# Tuning a nanobody against acylphosphatase

The target is an acylphosphatase from Planctomycetota, and the sequence used here may be one domain of the full protein. The site is a patch where a helix runs beside the target's β-strands. Binding effects are judged by computer, so every structure and outcome here is predicted rather than measured.

Target sequence: MIVSKRVVYSGRVQGVGFRYATQELADGFAVAGYVRNLPNGQVEVVAQGAPEEVEAFLAAIARRMTGYIGETSVHDVPAEDFKGFRIRH

Starting nanobody: QVQLQESGGGLVQAGGSLRLSCAASGSLRPIDIMGWYRQAPGKQRELVAHSTRGGSIEYADSVKGRFTISRDNAKNTVYLQMNSLKPEDTAVYYCNAKVPLVPGISLSYWGQGTQVTVSS

In silico complex, binder last:
Amino acid sequence: MIVSKRVVYSGRVQGVGFRYATQELADGFAVAGYVRNLPNGQVEVVAQGAPEEVEAFLAAIARRMTGYIGETSVHDVPAEDFKGFRIRH
Amino acid sequence: QVQLQESGGGLVQAGGSLRLSCAASGSLRPIDIMGWYRQAPGKQRELVAHSTRGGSIEYADSVKGRFTISRDNAKNTVYLQMNSLKPEDTAVYYCNAKVPLVPGISLSYWGQGTQVTVSS
Repeated sequence: MIVSKRVVYSGRVQGVGFRYATQELADGFAVAGYVRNLPNGQVEVVAQGAPEEVEAFLAAIARRMTGYIGETSVHDVPAEDFKGFRIRH
Repeated sequence: QVQLQESGGGLVQAGGSLRLSCAASGSLRPIDIMGWYRQAPGKQRELVAHSTRGGSIEYADSVKGRFTISRDNAKNTVYLQMNSLKPEDTAVYYCNAKVPLVPGISLSYWGQGTQVTVSS
């Protein structure tokens, strides 16, 4: 089973290496999708994979960015044909 | 993987009642907080009511005495009984579930929303 989640991070999340840390972490999980900055100061991650891989990936992000994240909002989204996990600008 | 399914919205006359339901499925962990938020056109999303797994409840001041939240932990389902509805209650109502992920960080899951329209 494949899930696709849109995750929006609030807090001190831009300008702190969030996107690069997320891309680095993604190499350790079977996930596809992207991370990007939003105009309103939030960070968006779309993560697609097996449910346990997506949860483990999100947990890894949360641990790496401890102290920066205020809120983490999660929405279901339709699956897409992603080529790996990339930073979008 | 938490999925939230809302139901019970619709069109109702002022003074009427509606009951919203939201069922959560797919959670790998116990859900700590379930509740309802609403967003009217051009306004920010605001808390309506939420309930912890332990039974602690909070309401927005604007709905106290008119709305009642209840929760069935065995079914991972939260309900919102809305009485004495006013046109000002018109909004999209969103189910929300907060699930602990790691110490100090929870995931906040959102449903797709259900429209409530109260005509005068």

Residues are numbered sequentially along each chain, without an antibody numbering scheme.

At the start, the binder's CDR3 loop lays L101, V102 and I105 against the target helix, between L58 and R63. Binder residues L107 through W110 then follow the target strand from T72 to H75. In CDR1, R29 forms a salt bridge with target E55, while the binder's first residues, Q1 and V2, meet target K5. Each round changes the best design so far, called the parent.

## Round 1: L101H

Introduced into the binder, L101H lowers the predicted affinity. The parent's CDR3 leucine rests against L58 and A59 of the target helix, but the variant has no reliable pose from which to read contacts. A polar imidazole ring is probably a poorer partner for those hydrocarbon side chains. The parent stays.

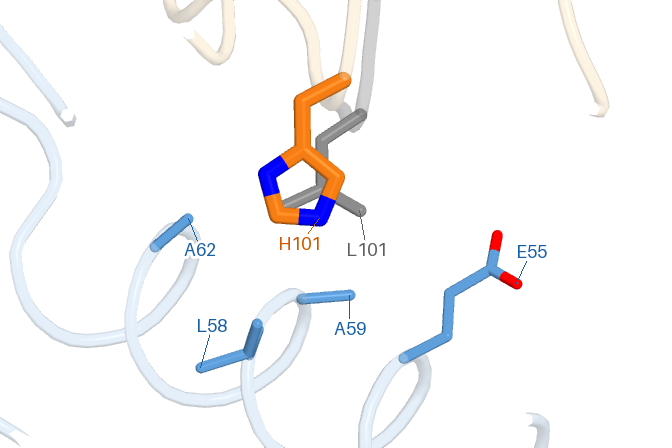
L101H beside target E55, L58, A59 and A62, with the old side chain gray, the new one orange and target residues blue. These views use one predicted model apiece and draw its polar contacts as dashes; the text counts only contacts that most of the models share.

## Round 2: L107I/Y109P

Between the parent and the L107I/Y109P variant, the better predicted binder is the parent, by far. Binder L107 lies against target T72 and V74, and Y109 also covers V74. The variant cannot be placed with confidence. Isoleucine moves a branch toward the backbone, while proline removes a backbone NH and tends to disrupt strands, so either could spoil the fit.

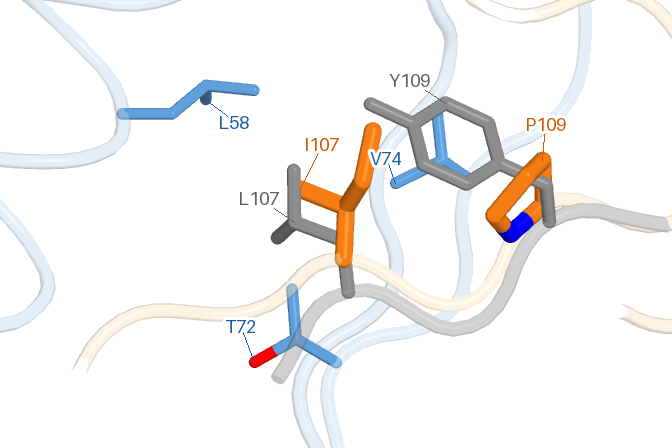
L107I/Y109P laid onto the parent's pose, with target L58, T72 and V74.

## Round 3: V102Y

In the model, V102Y renders the binder far less sticky toward the target. The CDR3 valine sits against A59 and R63 on the target helix. Where tyrosine would go is uncertain, but its long aromatic side chain may need more room than this spot offers. Valine stays.

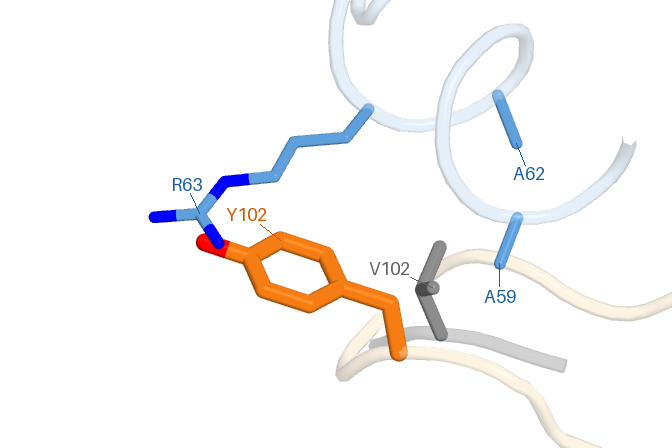
V102Y with target A59, A62 and R63.

## Round 4: V102Q

The predicted effect of V102Q is a large decrease in binding. Valine's contact with target A59 and R63 gives way to an unsettled pose. Glutamine is flexible where tyrosine is rigid, yet both are longer and more polar than valine, which suggests a preference for something compact and nonpolar.

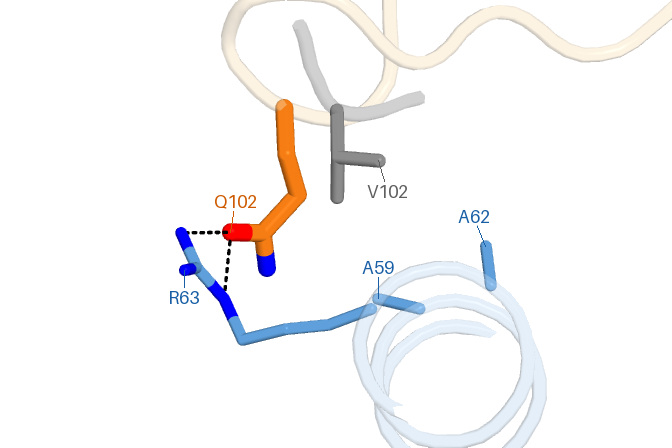
V102Q with target A59, A62 and R63.

## Round 5: V102L/Y109S

With V102L/Y109S in the binder, computed affinity is badly compromised, and no dependable pose emerges. Leucine keeps binder position 102 nonpolar but lengthens the side chain facing target A59 and R63. Serine removes the ring that binder Y109 lays on target V74. Crowding at one spot or lost packing at the other could be responsible, and the pair is dropped.

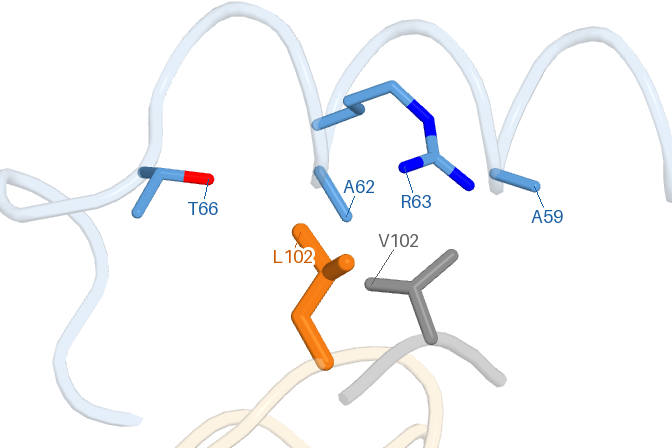
V102L with target A59, A62, R63 and T66.

## Round 6: L101A/I105Y

Of the parent and the L101A/I105Y variant, the parent is expected to bind far better. Alanine trims away most of the side chain that meets target L58 and A59, while tyrosine replaces the isoleucine resting on target A62. With both changes made together and no trustworthy structure, this round cannot apportion the loss.

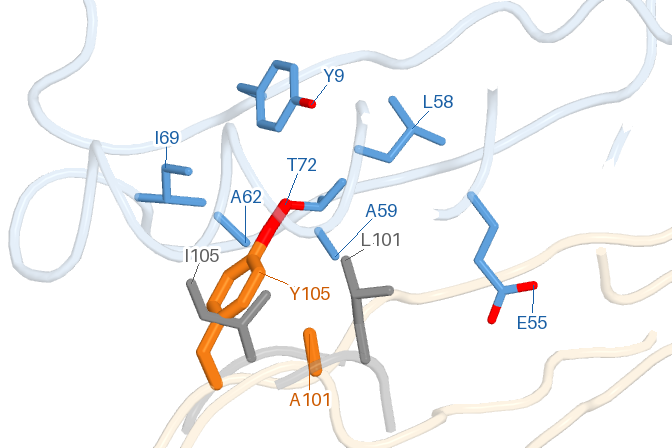
L101A/I105Y with target Y9, E55, L58, A59, A62, I69 and T72.

## Round 7: L101N/Y109R

As modelled, L101N/Y109R leaves the binder much less sticky. In the parent, L101 covers target L58 and A59, and Y109 covers target V74. The new contacts are unresolved, but an amide and a charged group both favor water, so they plausibly make poor covers for these nonpolar surfaces.

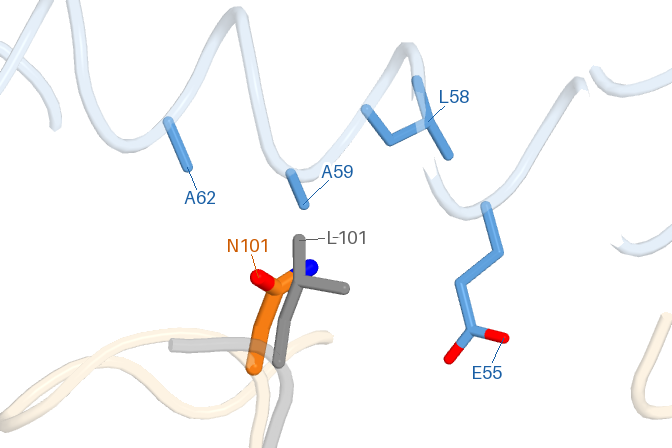
L101N laid onto the parent's pose, with target E55, L58, A59 and A62.

## Round 8: Y109R

For Y109R alone, the computed result is a steep fall in binding. This change is therefore damaging even without L101N. The variant's placement is uncertain, but arginine's charged tip probably cannot replace the hydrophobic contact between tyrosine and target V74. The starting design remains the parent.

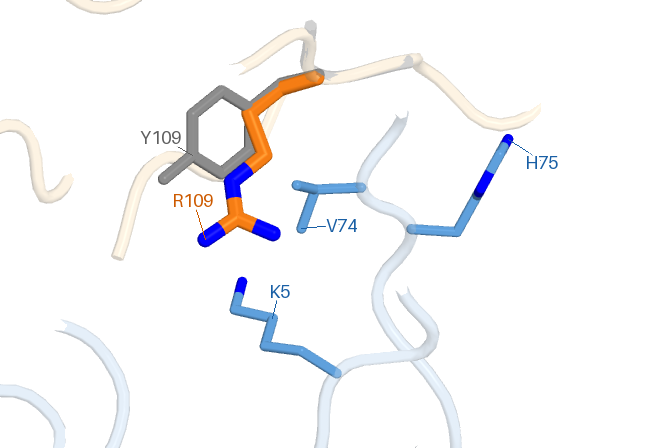
Y109R laid onto the parent's pose, with target K5, V74 and H75.

## Round 9: L107F/S108P

Built into the binder, L107F/S108P gives a much weaker predicted affinity and no convincing pose. In the parent, L107 touches target T72 and V74, while S108 hydrogen-bonds to them backbone to backbone, as in a β-sheet. Proline lacks the NH that such pairing uses, and phenylalanine may crowd the leucine's space. Either could explain the loss.

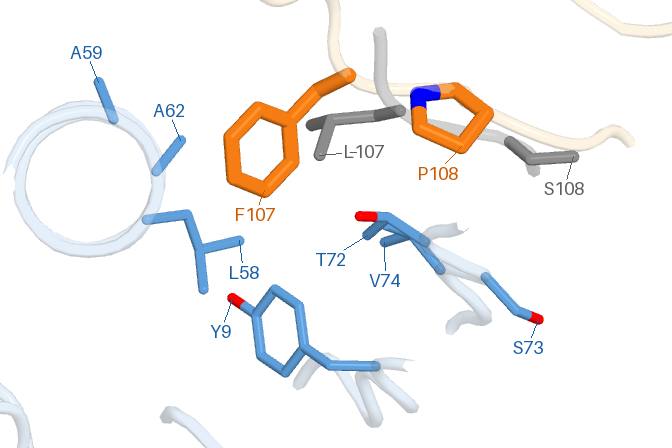
L107F/S108P with target Y9, L58, A59, A62, T72, S73 and V74.

## Round 10: R29H/L107N

Set against the R29H/L107N variant, the parent is by far the better modelled binder. Histidine is shorter than arginine and mostly neutral, so it is unlikely to keep the CDR1 salt bridge to target E55. Asparagine puts a polar group where binder L107 meets target T72 and V74. Neither effect is isolated, and the variant's contacts cannot be assigned.

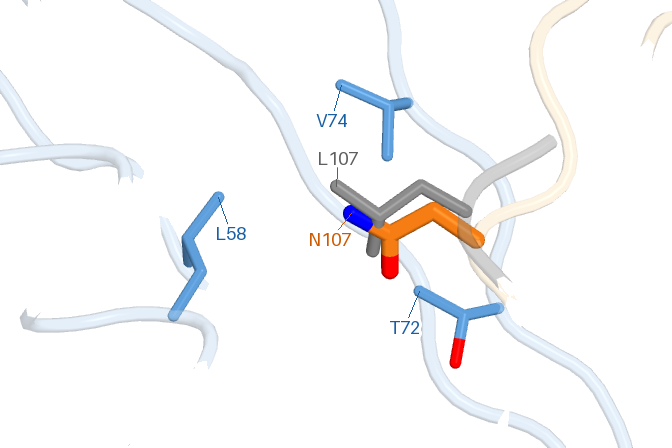
L107N with target L58, T72 and V74.

## Round 11: I105W

I105W is predicted to make the binder far less sticky toward the target. The CDR3 isoleucine leans on A62 of the target helix, whereas the tryptophan variant finds no well-defined position. Its broad, fused rings may be an awkward shape for this spot. The change is discarded.

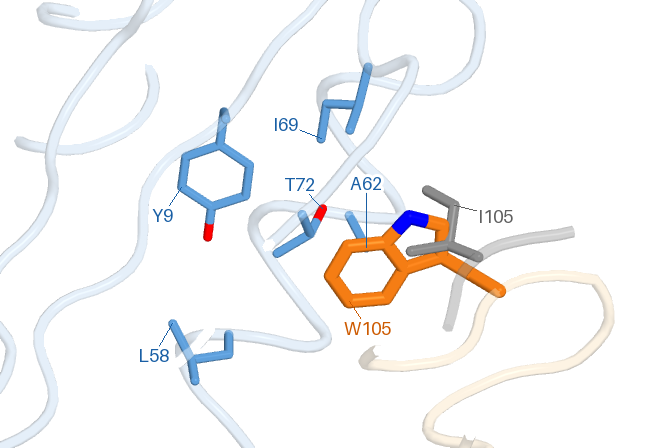
I105W with target Y9, L58, A62, I69 and T72.

## Round 12: L101W

The modelled effect of L101W is a large drop in binding. Leucine's fit against target L58 and A59 has no reliable counterpart in the variant. Tryptophan offers plenty of nonpolar surface, so hydrophobicity alone seems insufficient at binder position 101. Size and shape probably matter as well.

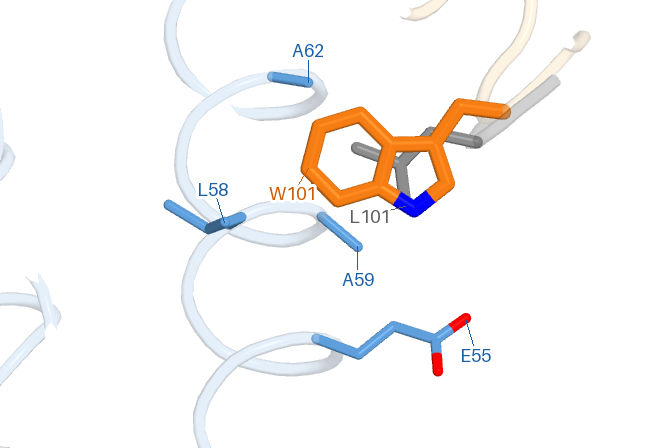
L101W with target E55, L58, A59 and A62.

## Round 13: S108N/Y109L

Introduced together, S108N/Y109L leave predicted affinity about the same. Binder N108 keeps the backbone pairing with target T72 and V74 and adds a hydrogen bond to E71. L109 covers target V74 as tyrosine does, suggesting that this contact does not require a ring.

Elsewhere, binder Q1 loses its contact with target V3, and binder W110 loses its hydrogen bond to target S73. Gains and losses may cancel, and the parent is kept.

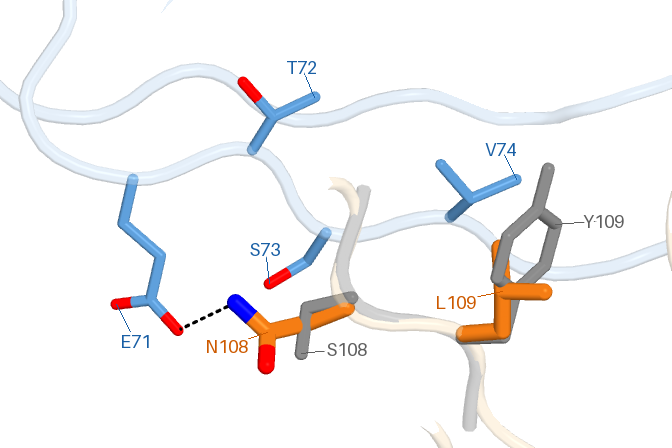
S108N/Y109L with target E71, T72, S73 and V74.

## Round 14: L107I

Of the parent and the L107I variant, the stronger predicted binder is the parent, by a wide margin. This isolates one change from round 2. Isoleucine has the same atoms as leucine, yet the fit against target T72 and V74 gives way to an uncertain pose. The position of the branch appears to matter here.

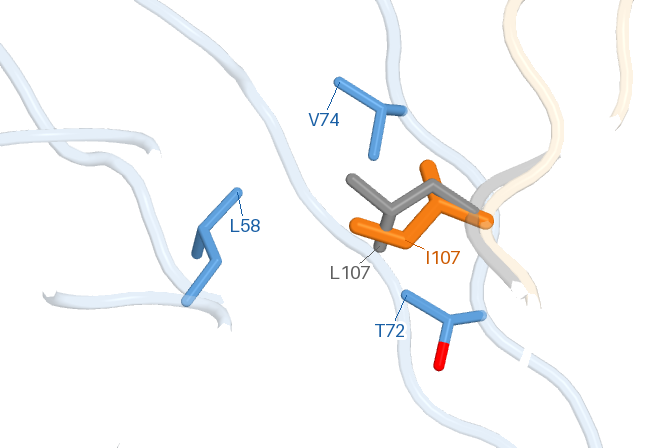
L107I with target L58, T72 and V74.

## Round 15: L28M/T52S

In the model, L28M/T52S renders the binder stickier, and the variant becomes the parent. In CDR1, L28 only grazes target E52 and E55, and M28 just brushes E55. Binder position 52, in CDR2, has no consistent target contact before or after. Binder W110 even loses its backbone hydrogen bond with target V74. The contacts do not explain the gain, and neither change can be credited alone.

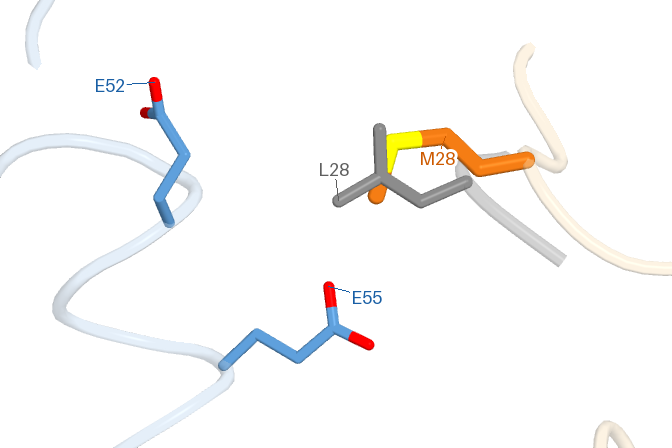
L28M with target E52 and E55.

## Round 16: L107I

On the new parent, the computed effect of L107I is again a large decrease in binding. Leucine still lies against target T72 and V74, and the isoleucine variant still cannot be placed reliably. The same result in both backgrounds strengthens the case that this spot is selective for shape.

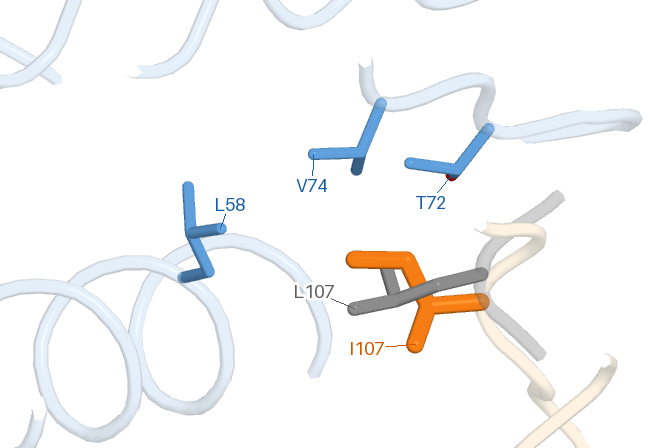
L107I with target L58, T72 and V74.

## Round 17: I105W

Placed in the current parent, I105W sharply reduces predicted affinity. Binder I105 now touches both A62 on the target helix and I69 in the following loop, while the variant's contacts remain unclear. As in round 11, the wide indole may fit poorly, and the change is dropped.

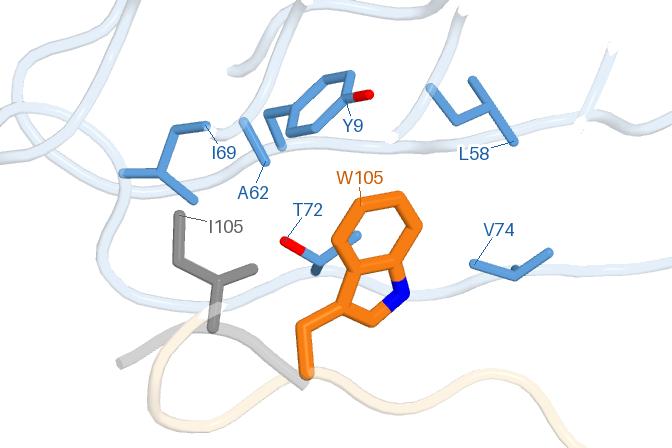
I105W with target Y9, L58, A62, I69, T72 and V74.

## Round 18: I105Y

Between the parent and the I105Y variant, the better predicted binder is the variant, which is carried forward. Y105 keeps the packing against target A62 and I69 and adds a hydrogen bond to T72. Binder Q1 also picks up contacts with target P51, V54 and E55.

Tyrosine is narrower than tryptophan and ends in a hydroxyl, which may let it fit while reaching a polar partner. The result also points to L101A as the likelier problem in round 6, although the parent there is different.

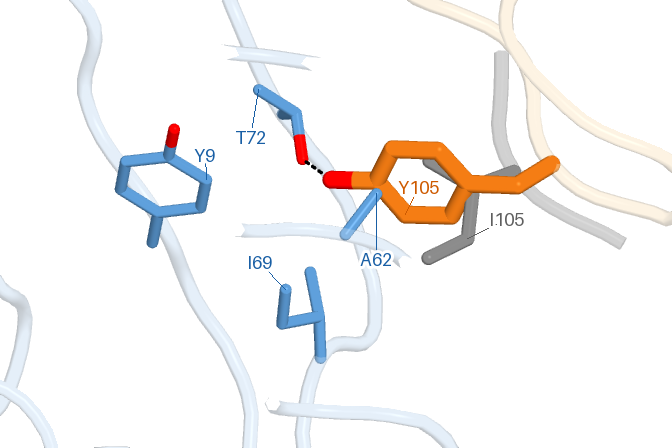
I105Y with target Y9, A62, I69 and T72.

## Round 19: S108H

S108H makes the modelled binder stickier toward the target, and it is kept. H108 preserves the backbone pairing with target T72 and V74 and now also rests against E71. The larger side chain seems to add contact surface without disturbing the paired strands. Asparagine reaches E71 in round 13 with no net gain, but that comparison is blurred by Y109L.

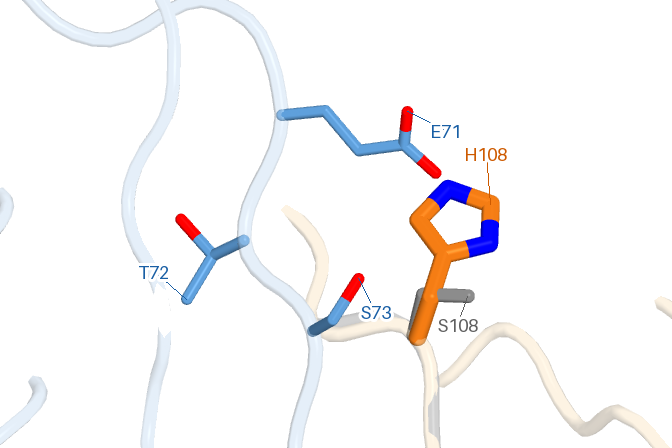
S108H with target E71, T72 and S73.

## The resulting design

The best design carries L28M/T52S/I105Y/S108H. It is predicted to bind far better than the start, and its interface is modelled with confidence. In this complex, binder M28 settles against target E52 and E55, and the backbone hydrogen bond between binder W110 and target V74 is present again.

Final sequence: QVQLQESGGGLVQAGGSLRLSCAASGSMRPIDIMGWYRQAPGKQRELVAHSSRGGSIEYADSVKGRFTISRDNAKNTVYLQMNSLKPEDTAVYYCNAKVPLVPGYSLHYWGQGTQVTVSS

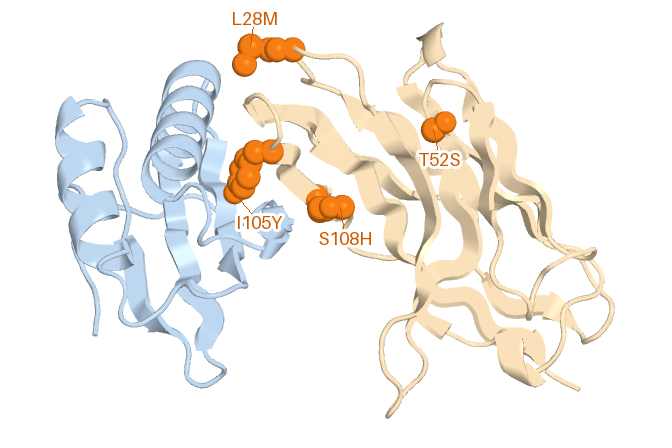
The whole final complex, with the target pale blue, the binder pale orange and side chains that differ from the start shown as orange spheres.

## What this target wants from a binder

The predictions favor a CDR3 that fits closely against the target helix while pairing with the neighboring strand. On the helix, they favor leucine at binder position 101 against target L58 and A59, and compact valine at 102 against A59 and R63. On the strand, they favor leucine at 107 against T72 and V74, and a hydrophobic side chain at 109 over V74. Tyrosine serves there, and leucine is tolerated alongside S108N.

The predicted gains that can be traced to single changes keep an existing contact and add to it. Tyrosine at 105 packs against the target and hydrogen-bonds to its T72, while histidine at 108 maintains the backbone pairing and reaches target E71. Around this core, the best design retains the salt bridge from binder R29 to target E55 and framework contacts through Q1, V2 and W110. Binder M28 and S52 are favored as a pair, for unclear reasons.

The predictions argue against histidine or tryptophan at 101, tyrosine or glutamine at 102, tryptophan at 105, arginine at 109, and even isoleucine at 107. Proline at 108 or 109 appears only alongside other changes, but its backbone chemistry makes it a likely liability wherever the binder runs along the target strand.